The target was the NIF system FeS cluster assembly NifU C-terminal domain-containing protein from Hyphomicrobiales.

Target sequence: MTTLQRIRLIENAVEDMRSYLRADGGDCELVDVDGDQVHVKLSGACIGCQPASVTISGMRQKLNEATGLALRVLPVS

Starting nanobody, numbered sequentially rather than by an antibody scheme: QVQLQESGGGLVQPGGSLRLSCAASGSSISNLLLGWYRQDPGKGRELVALIDIYDEPRYAGSVKGRFTISRDNAKNTVYLEMSSLKPEDTAVYYCNAARIYNFRAAEAFWGQGTQVTVSS

Modelled complex:
């Protein structure tokens, strides 16, 4: 897999997550991909009034299922 | 269905250490998001530490560097090792296990809580 193919795969997977987050009044955007580190910005309403760390854990799980990669998800402020 | 039982709480002096354990029964914890939360009377529960299904821990800023969460899937147990304890760490500590569906903690299970009191 080329570097560009990998980035496109990650971008598409993050974009697919947005519909699920928006359904709960939240949103996310991809900020950067640095090796296996995917930096995301969370916005909008609290998802189920749960800590953001729970949402980040769910994003990581979904991202790795969708891409088949071993990625980490890191929030940005 | 998962049942959780905390142990290891107690009274300790400032600067001391405690190890909390949370034994699970009913189902394996290996595919669950696991966490420790704490609560003062009259306040909401605060996340202290999480460990995801990939064994990556995340910590509240107030405990980072002092607390360590870990899991032992063979013993179906999650731990919280607490060091450099401060009076503000006094709370009831709850173990939590959850599956994540659509980015939400769902099918959440809670223990009964164990009291940690940090006082001279």
């Amino acid at each position: 897999m080329t570097t560009l193919q990998r980035i496109r795969l990650i971008e598409n997977a993050v974009e697919d997550m947005r519909s699920y987050l928006r359904a709960d009044g939240g949103d996310c955007e991809l900020v950067d991909v640095d090796g296996d580190q995917v930096h995301v910005k969370l916005s909008g309403a609290c998802i189920g009034c749960q800590p953001a760390s729970v949402t980040i854990s769910g994003m990581r799980q979904k991202l790795n299922e969708a891409t088949g990669l071993a990625l980490r998800v890191l929030p940005v402020s | 269905q998962v049942q959780l039982q905390e142990s290891g709480g107690g009274l300790v002096q400032p600067g001391g250490s405690l190890r909390l354990s949370c034994a699970a029964s009913g189902s394996s914890i290996s595919n669950l998001l696991l966490g420790w939360y704490r609560q003062d009377p009259g306040k909401g529960r605060e996340l202290v530490a999480l460990i995801d299904i990939y064994d990556e821990p995340r910590y509240a800023g107030s405990v980072k560097g002092r607390f360590t969460i870990s899991r032992d899937n063979a013993k179906n147990t999650v731990y919280l090792e607490m060091s450099s304890l401060k009076p503000e760490d006094t709370a009831v500590y709850y173990c939590n296990a959850a599956r994540i569906y659509n980015f939400r903690a769902a099918e959440a299970f809670w223990g009964q809580g164990t009291q940690v009191t940090v006082s001279s």

The structures and binding effects described here, however plausible, were computed and not measured.

The first step changed aspartate 55 to glycine and arginine 58 to glutamate in the binder's CDR2 loop, and was predicted to be very damaging. Position 55 made no lasting contact either way. Arg58 had rested against the target's Ser53 and Ile56 and hydrogen-bonded to the backbone of its Val73. Glutamate, which cannot donate such a bond, kept only Ser53, and the binder's Glu56 lost its salt bridge to target Arg60.

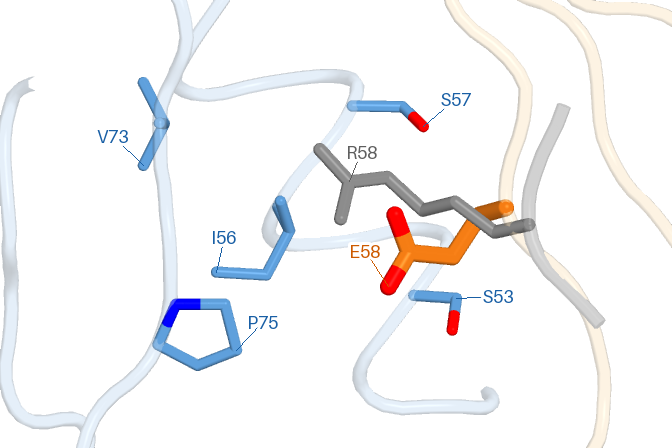
Arginine 58 to glutamate near target Ser53, Ile56 and Val73, with the old side chain gray, the new one orange and the target blue. These views use one predicted model apiece and draw its polar contacts as dashes; only those that persist from model to model count as bonds in the text.

Next came isoleucine 100 to leucine and phenylalanine 103 to tyrosine in CDR3, giving a design expected to be a stronger binder. Phe103 had sat in a largely hydrophobic pocket formed by the target's Met17, Tyr20, Leu21, Gly58, Met59 and Lys62. Tyrosine gave up the methionines and the lysine but reached Thr55 and hydrogen-bonded to Asp24 and the Tyr20 backbone, which may have helped. Leu100 kept target Gly58 while letting go of Ser57. This became the running best.

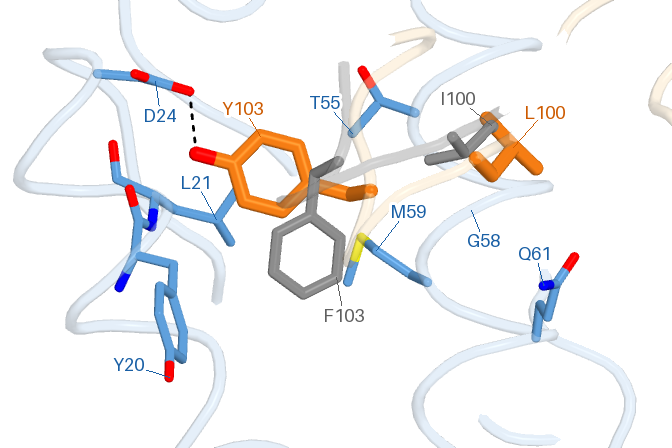
Phenylalanine 103 to tyrosine and isoleucine 100 to leucine, with target Tyr20, Asp24 and Gly58.

Leucine 50 to phenylalanine with isoleucine 53 to valine, both in CDR2, made the nanobody much less likely to bind, by the model. The ring added target Ser57 to leucine's contacts with Ser53 and Val54, but the binder's Leu33 lost Ser57 and its Arg58 lost target Ile56, suggesting crowding. The shorter Val53 only grazed target Gln61.

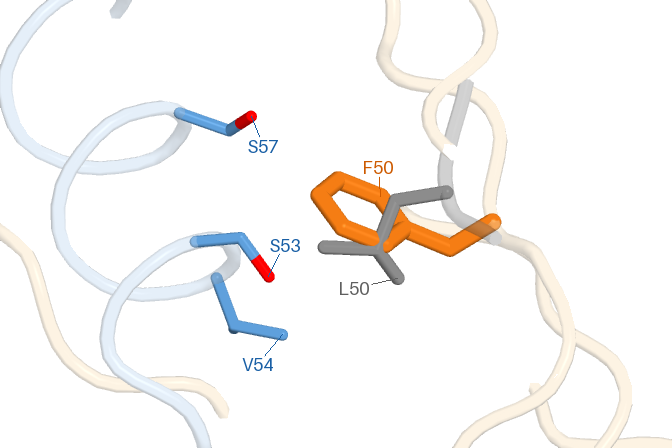
Leucine 50 to phenylalanine beside target Ser53, Val54 and Ser57.

A step combining isoleucine 53 to leucine, leucine 100 to phenylalanine and arginine 104 to leucine was predicted to be damaging. Leu53 still lay against target Gln61, and Phe100 spread from Gly58 onto Val54, Ser57 and Gln61. In CDR3, however, uncharged Leu104 could not replace arginine's salt bridge to target Asp24, a loss that may have outweighed the extra packing.

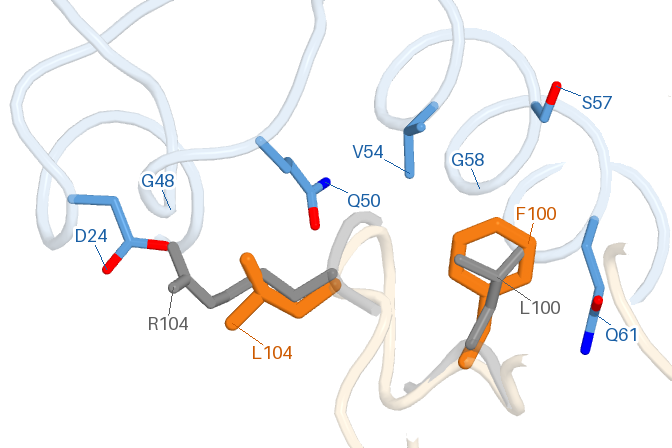
Leucine 100 to phenylalanine and arginine 104 to leucine, with target Asp24, Val54 and Gln61.

With tyrosine 54 to methionine, arginine 58 to serine and tyrosine 103 to arginine, the design was expected to be a far weaker binder. It could not be placed reliably on the target, so its contacts were unknown. The original residues had hydrogen-bonded to target Asn64, Val73 and Asp24, among others, and a charge in the hydrophobic pocket was plausibly costly too.

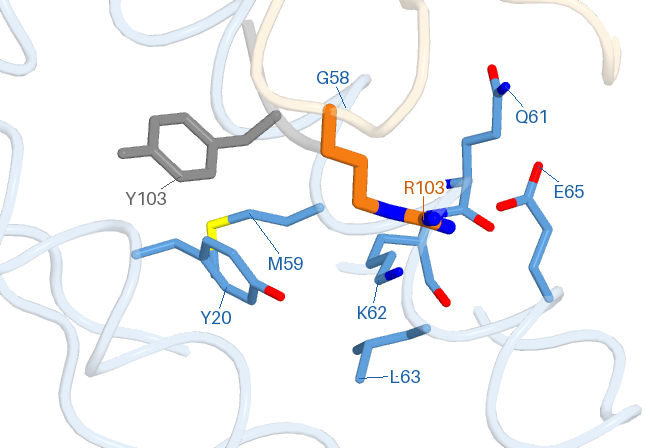
Tyrosine 103 to arginine, overlaid on the earlier pose near target Tyr20, Met59 and Lys62.

Changing glutamate 56 to glutamine in CDR2 and asparagine 102 to leucine in CDR3 was predicted to be damaging. Glu56 had formed salt bridges with the target's Arg60 and Arg72, which neutral glutamine hardly reached. Leu102 touched target Tyr20 and Lys62 but lacked asparagine's hydrogen bond to the lysine. Each mutation thus removed a polar interaction.

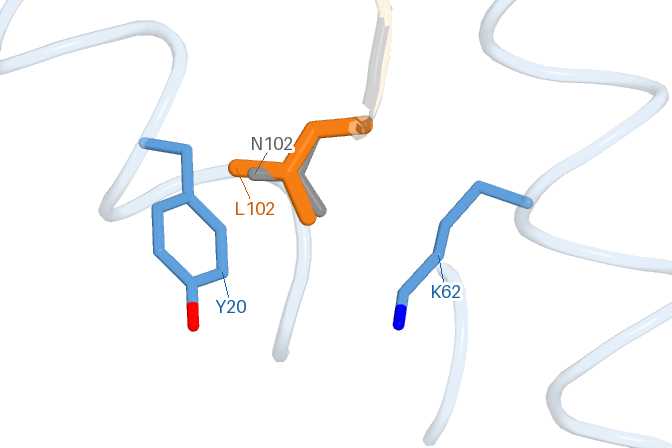
Asparagine 102 to leucine between target Tyr20 and Lys62.

The following step changed alanine 98 to glutamate, leucine 100 to isoleucine and tyrosine 103 to phenylalanine, all in CDR3. By the model, this design was far less likely to bind. Phe103 returned to the target's methionines without tyrosine's side-chain hydrogen bonds, and Ile100 made only glancing contacts. Glu98 brought a charge close to hydrophobic target Val54, perhaps adding to the cost of the two reversions.

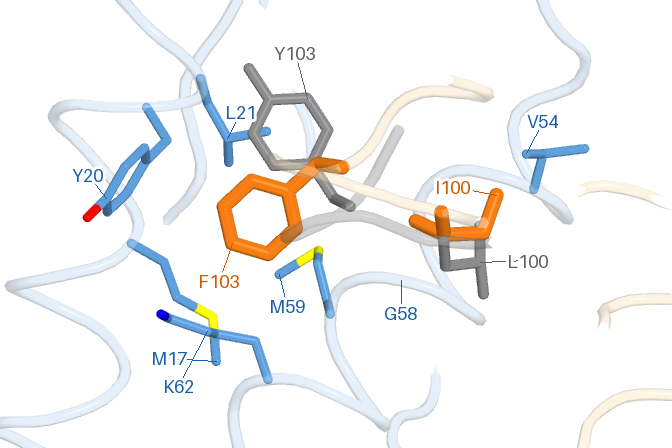
Tyrosine 103 to phenylalanine and leucine 100 to isoleucine, with target Met17, Val54 and Met59.

Tyrosine 54 to tryptophan, paired with tyrosine 103 to phenylalanine, gave a design expected to be a weaker binder. In CDR2, Trp54 covered target Arg60, Gln61 and Asn64 but lost the hydrogen bond to Asn64, while the binder's Ile53 slipped off Gln61. Phe103 again traded hydrogen bonds for hydrophobic contact, and the two effects could not be separated.

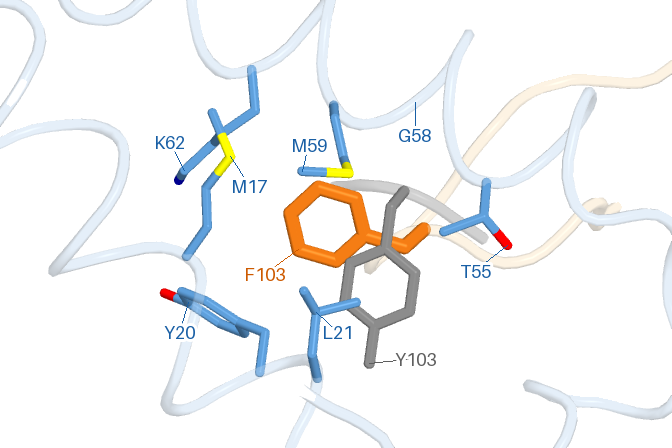
Tyrosine 103 to phenylalanine among target Met17, Tyr20, Leu21 and Met59.

Arginine 58 to leucine, tyrosine 103 to valine and arginine 104 to leucine were together predicted to be severely damaging. No dependable binding position emerged. The mutations removed the side chains that had bonded to target Val73 and Asp24, and valine may have been too short for the pocket.

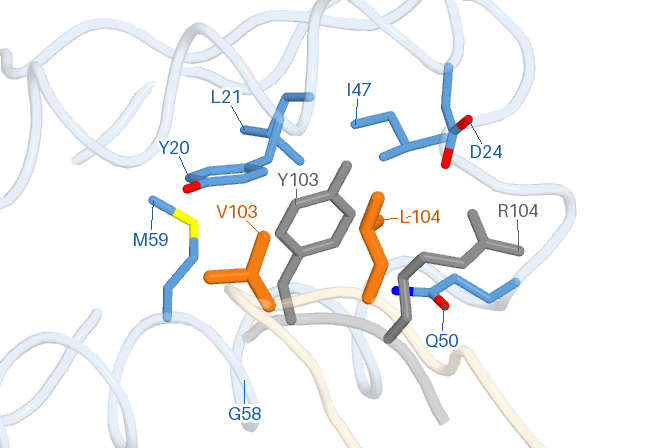
Tyrosine 103 to valine and arginine 104 to leucine near target Leu21, Asp24 and Met59.

Another step changed tyrosine 103 to leucine and arginine 104 to lysine, and was predicted to be advantageous. Leu103 occupied the pocket much as phenylalanine had, touching target Met17, Tyr20, Leu21 and Met59 and keeping the backbone hydrogen bond to Gln50. Lys104 preserved the salt bridge to target Asp24 and added contact with Ile47, while the binder's Asn102 gained a hydrogen bond to Tyr20. Neither an aromatic ring nor a hydroxyl seemed essential at 103. Both mutations entered the running best.

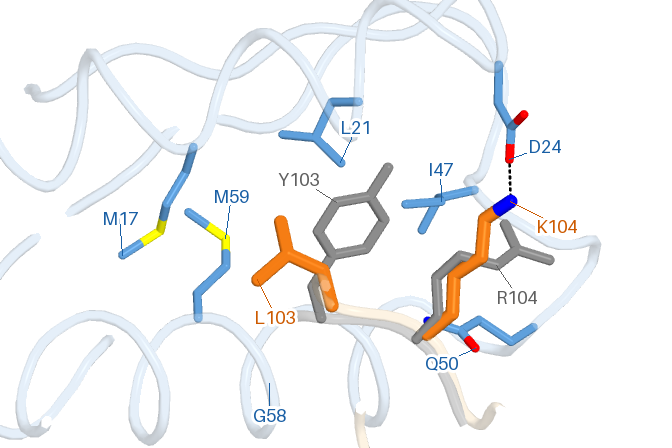
Tyrosine 103 to leucine and arginine 104 to lysine, with target Met17, Asp24, Ile47 and Met59.

After leucine 50 to phenylalanine and alanine 105 to leucine, the nanobody was less likely to bind, by the model. In CDR3, Leu105 kept the backbone bond to target Gln50 and added packing against Gln50 and Val54. Phe50 again reached target Ser57 as its neighbors lost contacts: the binder's Leu33 left Val54 and Ser57, and its Arg58 lost the bond to Val73. The repeat strengthened the case for crowding.

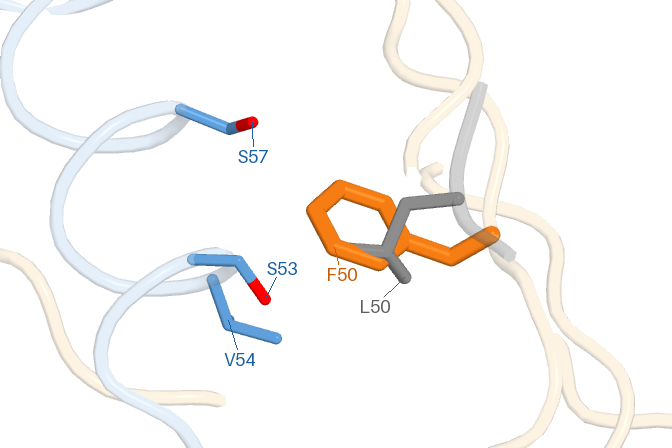
Leucine 50 to phenylalanine, with target Ser53, Val54 and Ser57.

Aspartate 52 to glycine with isoleucine 53 to leucine, in CDR2, was predicted to be highly damaging. Leu53 maintained the contact with target Gln61, but glycine had no side chain to continue Asp52's salt bridge to target Arg60. That missing charge pair was the likelier cause.

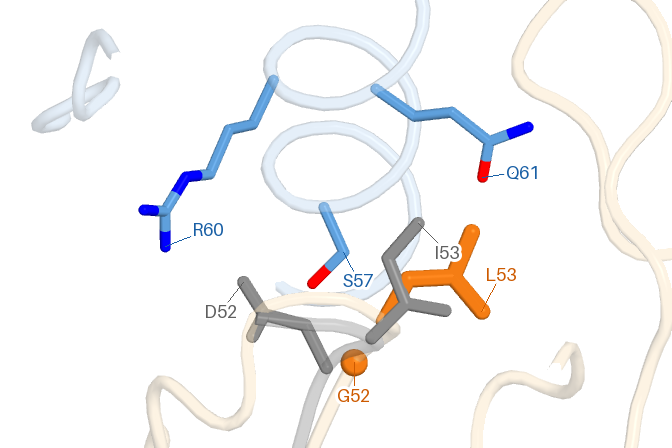
Isoleucine 53 to leucine and aspartate 52 to glycine near target Arg60 and Gln61.

A design carrying leucine 33 to glutamate, glutamate 56 to proline and lysine 104 to asparagine was expected to be a much weaker binder. Its placement was uncertain. In CDR1, a charge replaced the leucine that had lain against target Val54 and Ser57, and the other mutations removed partners for target Arg60, Arg72 and Asp24. Any of these could have mattered.

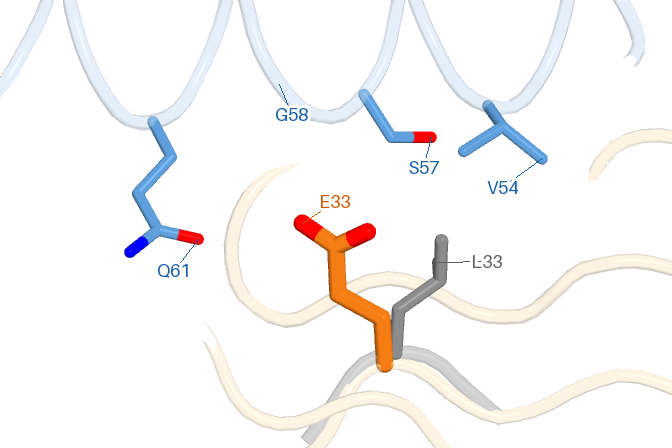
Leucine 33 to glutamate, superimposed on the earlier pose beside target Val54 and Ser57.

Isoleucine 53 to lysine and tyrosine 54 to asparagine left the nanobody much less likely to bind, by the model. Lys53 still touched target Gln61 and gained a backbone hydrogen bond with it. The small Asn54, however, lost tyrosine's packing against target Arg60. That loss, or a new positive charge near the arginine, might explain the result.

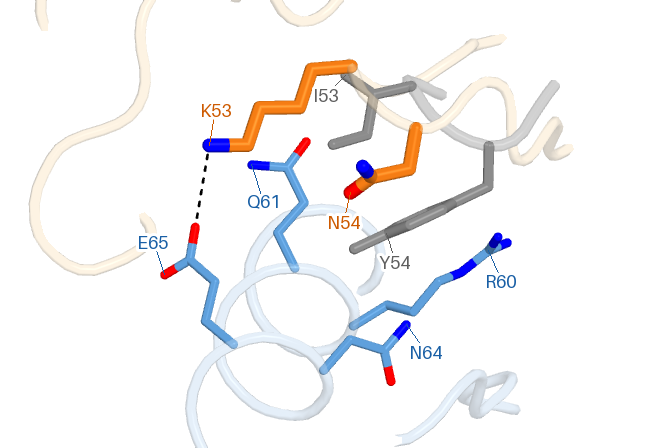
Tyrosine 54 to asparagine and isoleucine 53 to lysine, with target Arg60, Gln61 and Asn64.

The step from aspartate 52 to serine and glutamate 56 to isoleucine was predicted to be very damaging. The model found no convincing arrangement for the complex. Both acids facing the target's Arg60 and Arg72 were gone, consistent with this basic patch needing negative partners.

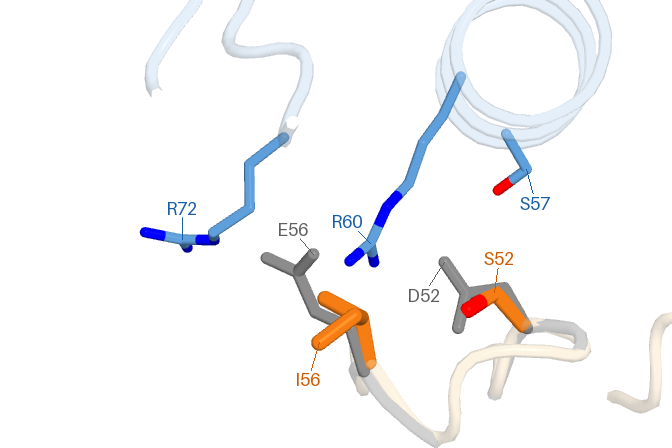
Glutamate 56 to isoleucine and aspartate 52 to serine, laid onto the earlier pose near target Arg60 and Arg72.

Leucine 50 to methionine, glutamate 56 to lysine and arginine 58 to lysine produced a design expected to be a far weaker binder. Its position was also unresolved. Lys56 reversed the charge opposite target Arg60 and Arg72, and the likely repulsion made it hard to judge the two gentler mutations.

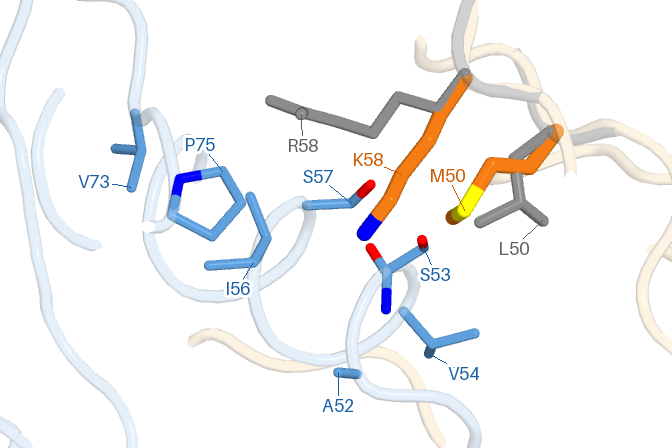
Arginine 58 to lysine and leucine 50 to methionine, overlaid on the earlier pose with target Ser53, Val54 and Val73.

Then leucine 33 to valine, aspartate 55 to glycine and alanine 108 to serine made the nanobody more likely to bind, by the model. Val33 withdrew from target Val54 and only brushed Ser57 and Gln61, while positions 55 and 108 made no stable contact before or after. The binder's framework Tyr37 newly met target Pro51, and its Arg58 regained Ser53, but the contacts did not clearly explain the gain. This became the running best. Its inclusion of Gly55 suggested that Glu58 had been the main problem in the first step.

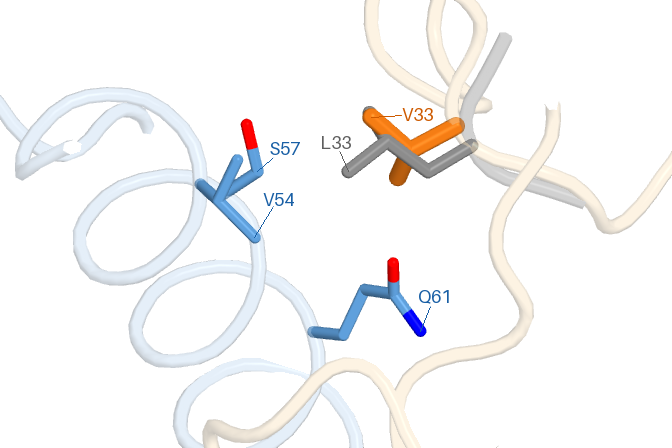
Leucine 33 to valine near target Val54, Ser57 and Gln61.

Aspartate 52 to asparagine, asparagine 102 to phenylalanine and alanine 105 to phenylalanine were predicted to be strongly damaging. No reliable complex was obtained. The mutations removed the charge that had paired with target Arg60 and the side chain that had hydrogen-bonded to Tyr20 and Lys62, and the new rings may also have crowded CDR3.

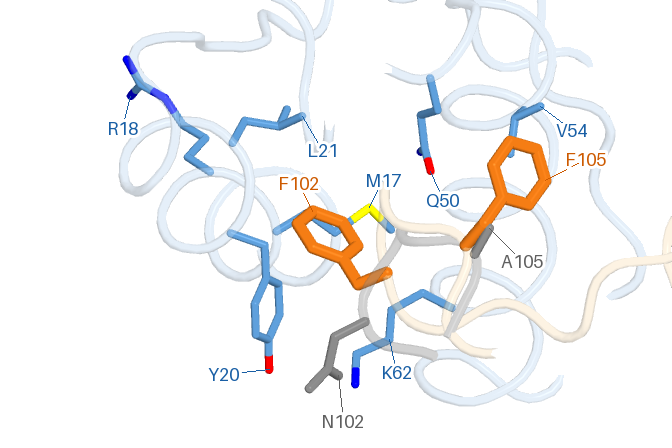
Asparagine 102 to phenylalanine and alanine 105 to phenylalanine, superimposed on the earlier pose near target Tyr20, Gln50 and Lys62.

The best design overall carried Val33, Gly55, Leu100, Leu103, Lys104 and Ser108. It had a confidently modelled interface and was expected to be a much stronger binder than the starting nanobody.

Final sequence: QVQLQESGGGLVQPGGSLRLSCAASGSSISNLVLGWYRQDPGKGRELVALIDIYGEPRYAGSVKGRFTISRDNAKNTVYLEMSSLKPEDTAVYYCNAARLYNLKAAESFWGQGTQVTVSS

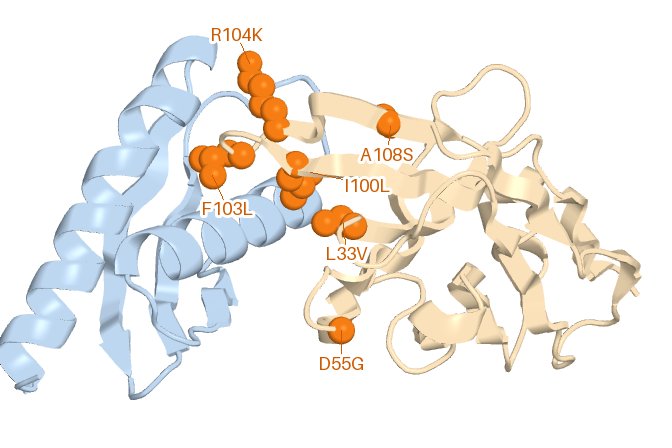
The final complex, with the target pale blue, the binder pale orange and side chains that differ from the start as orange spheres.

For this target, the predictions favored charge pairing on both binding loops: binder Asp52 and Glu56 opposite the target's Arg60 and Arg72, and a positive residue at 104 opposite its Asp24. They also favored binder Arg58 bonding to the target's Val73 backbone, and Asn102 bonding to its Tyr20 and Lys62. The target's pocket of Met17, Tyr20, Leu21 and Met59 suited a sizeable uncharged residue at 103, leucine in the best design, with the binder's backbone at 103 and 105 holding target Gln50. Binder Leu50, Ile53, Tyr54 and Leu100 covered the target helix from Ser53 to Gln61, while framework Tyr37 and Leu47 met its Pro51.

The predictions disfavored removing or reversing the paired charges, putting an aromatic ring at 50, and adding charge against hydrophobic surface. Extra packing did not compensate in designs that also lost a salt bridge. Because mutations always came in groups, each single-position preference remained an inference.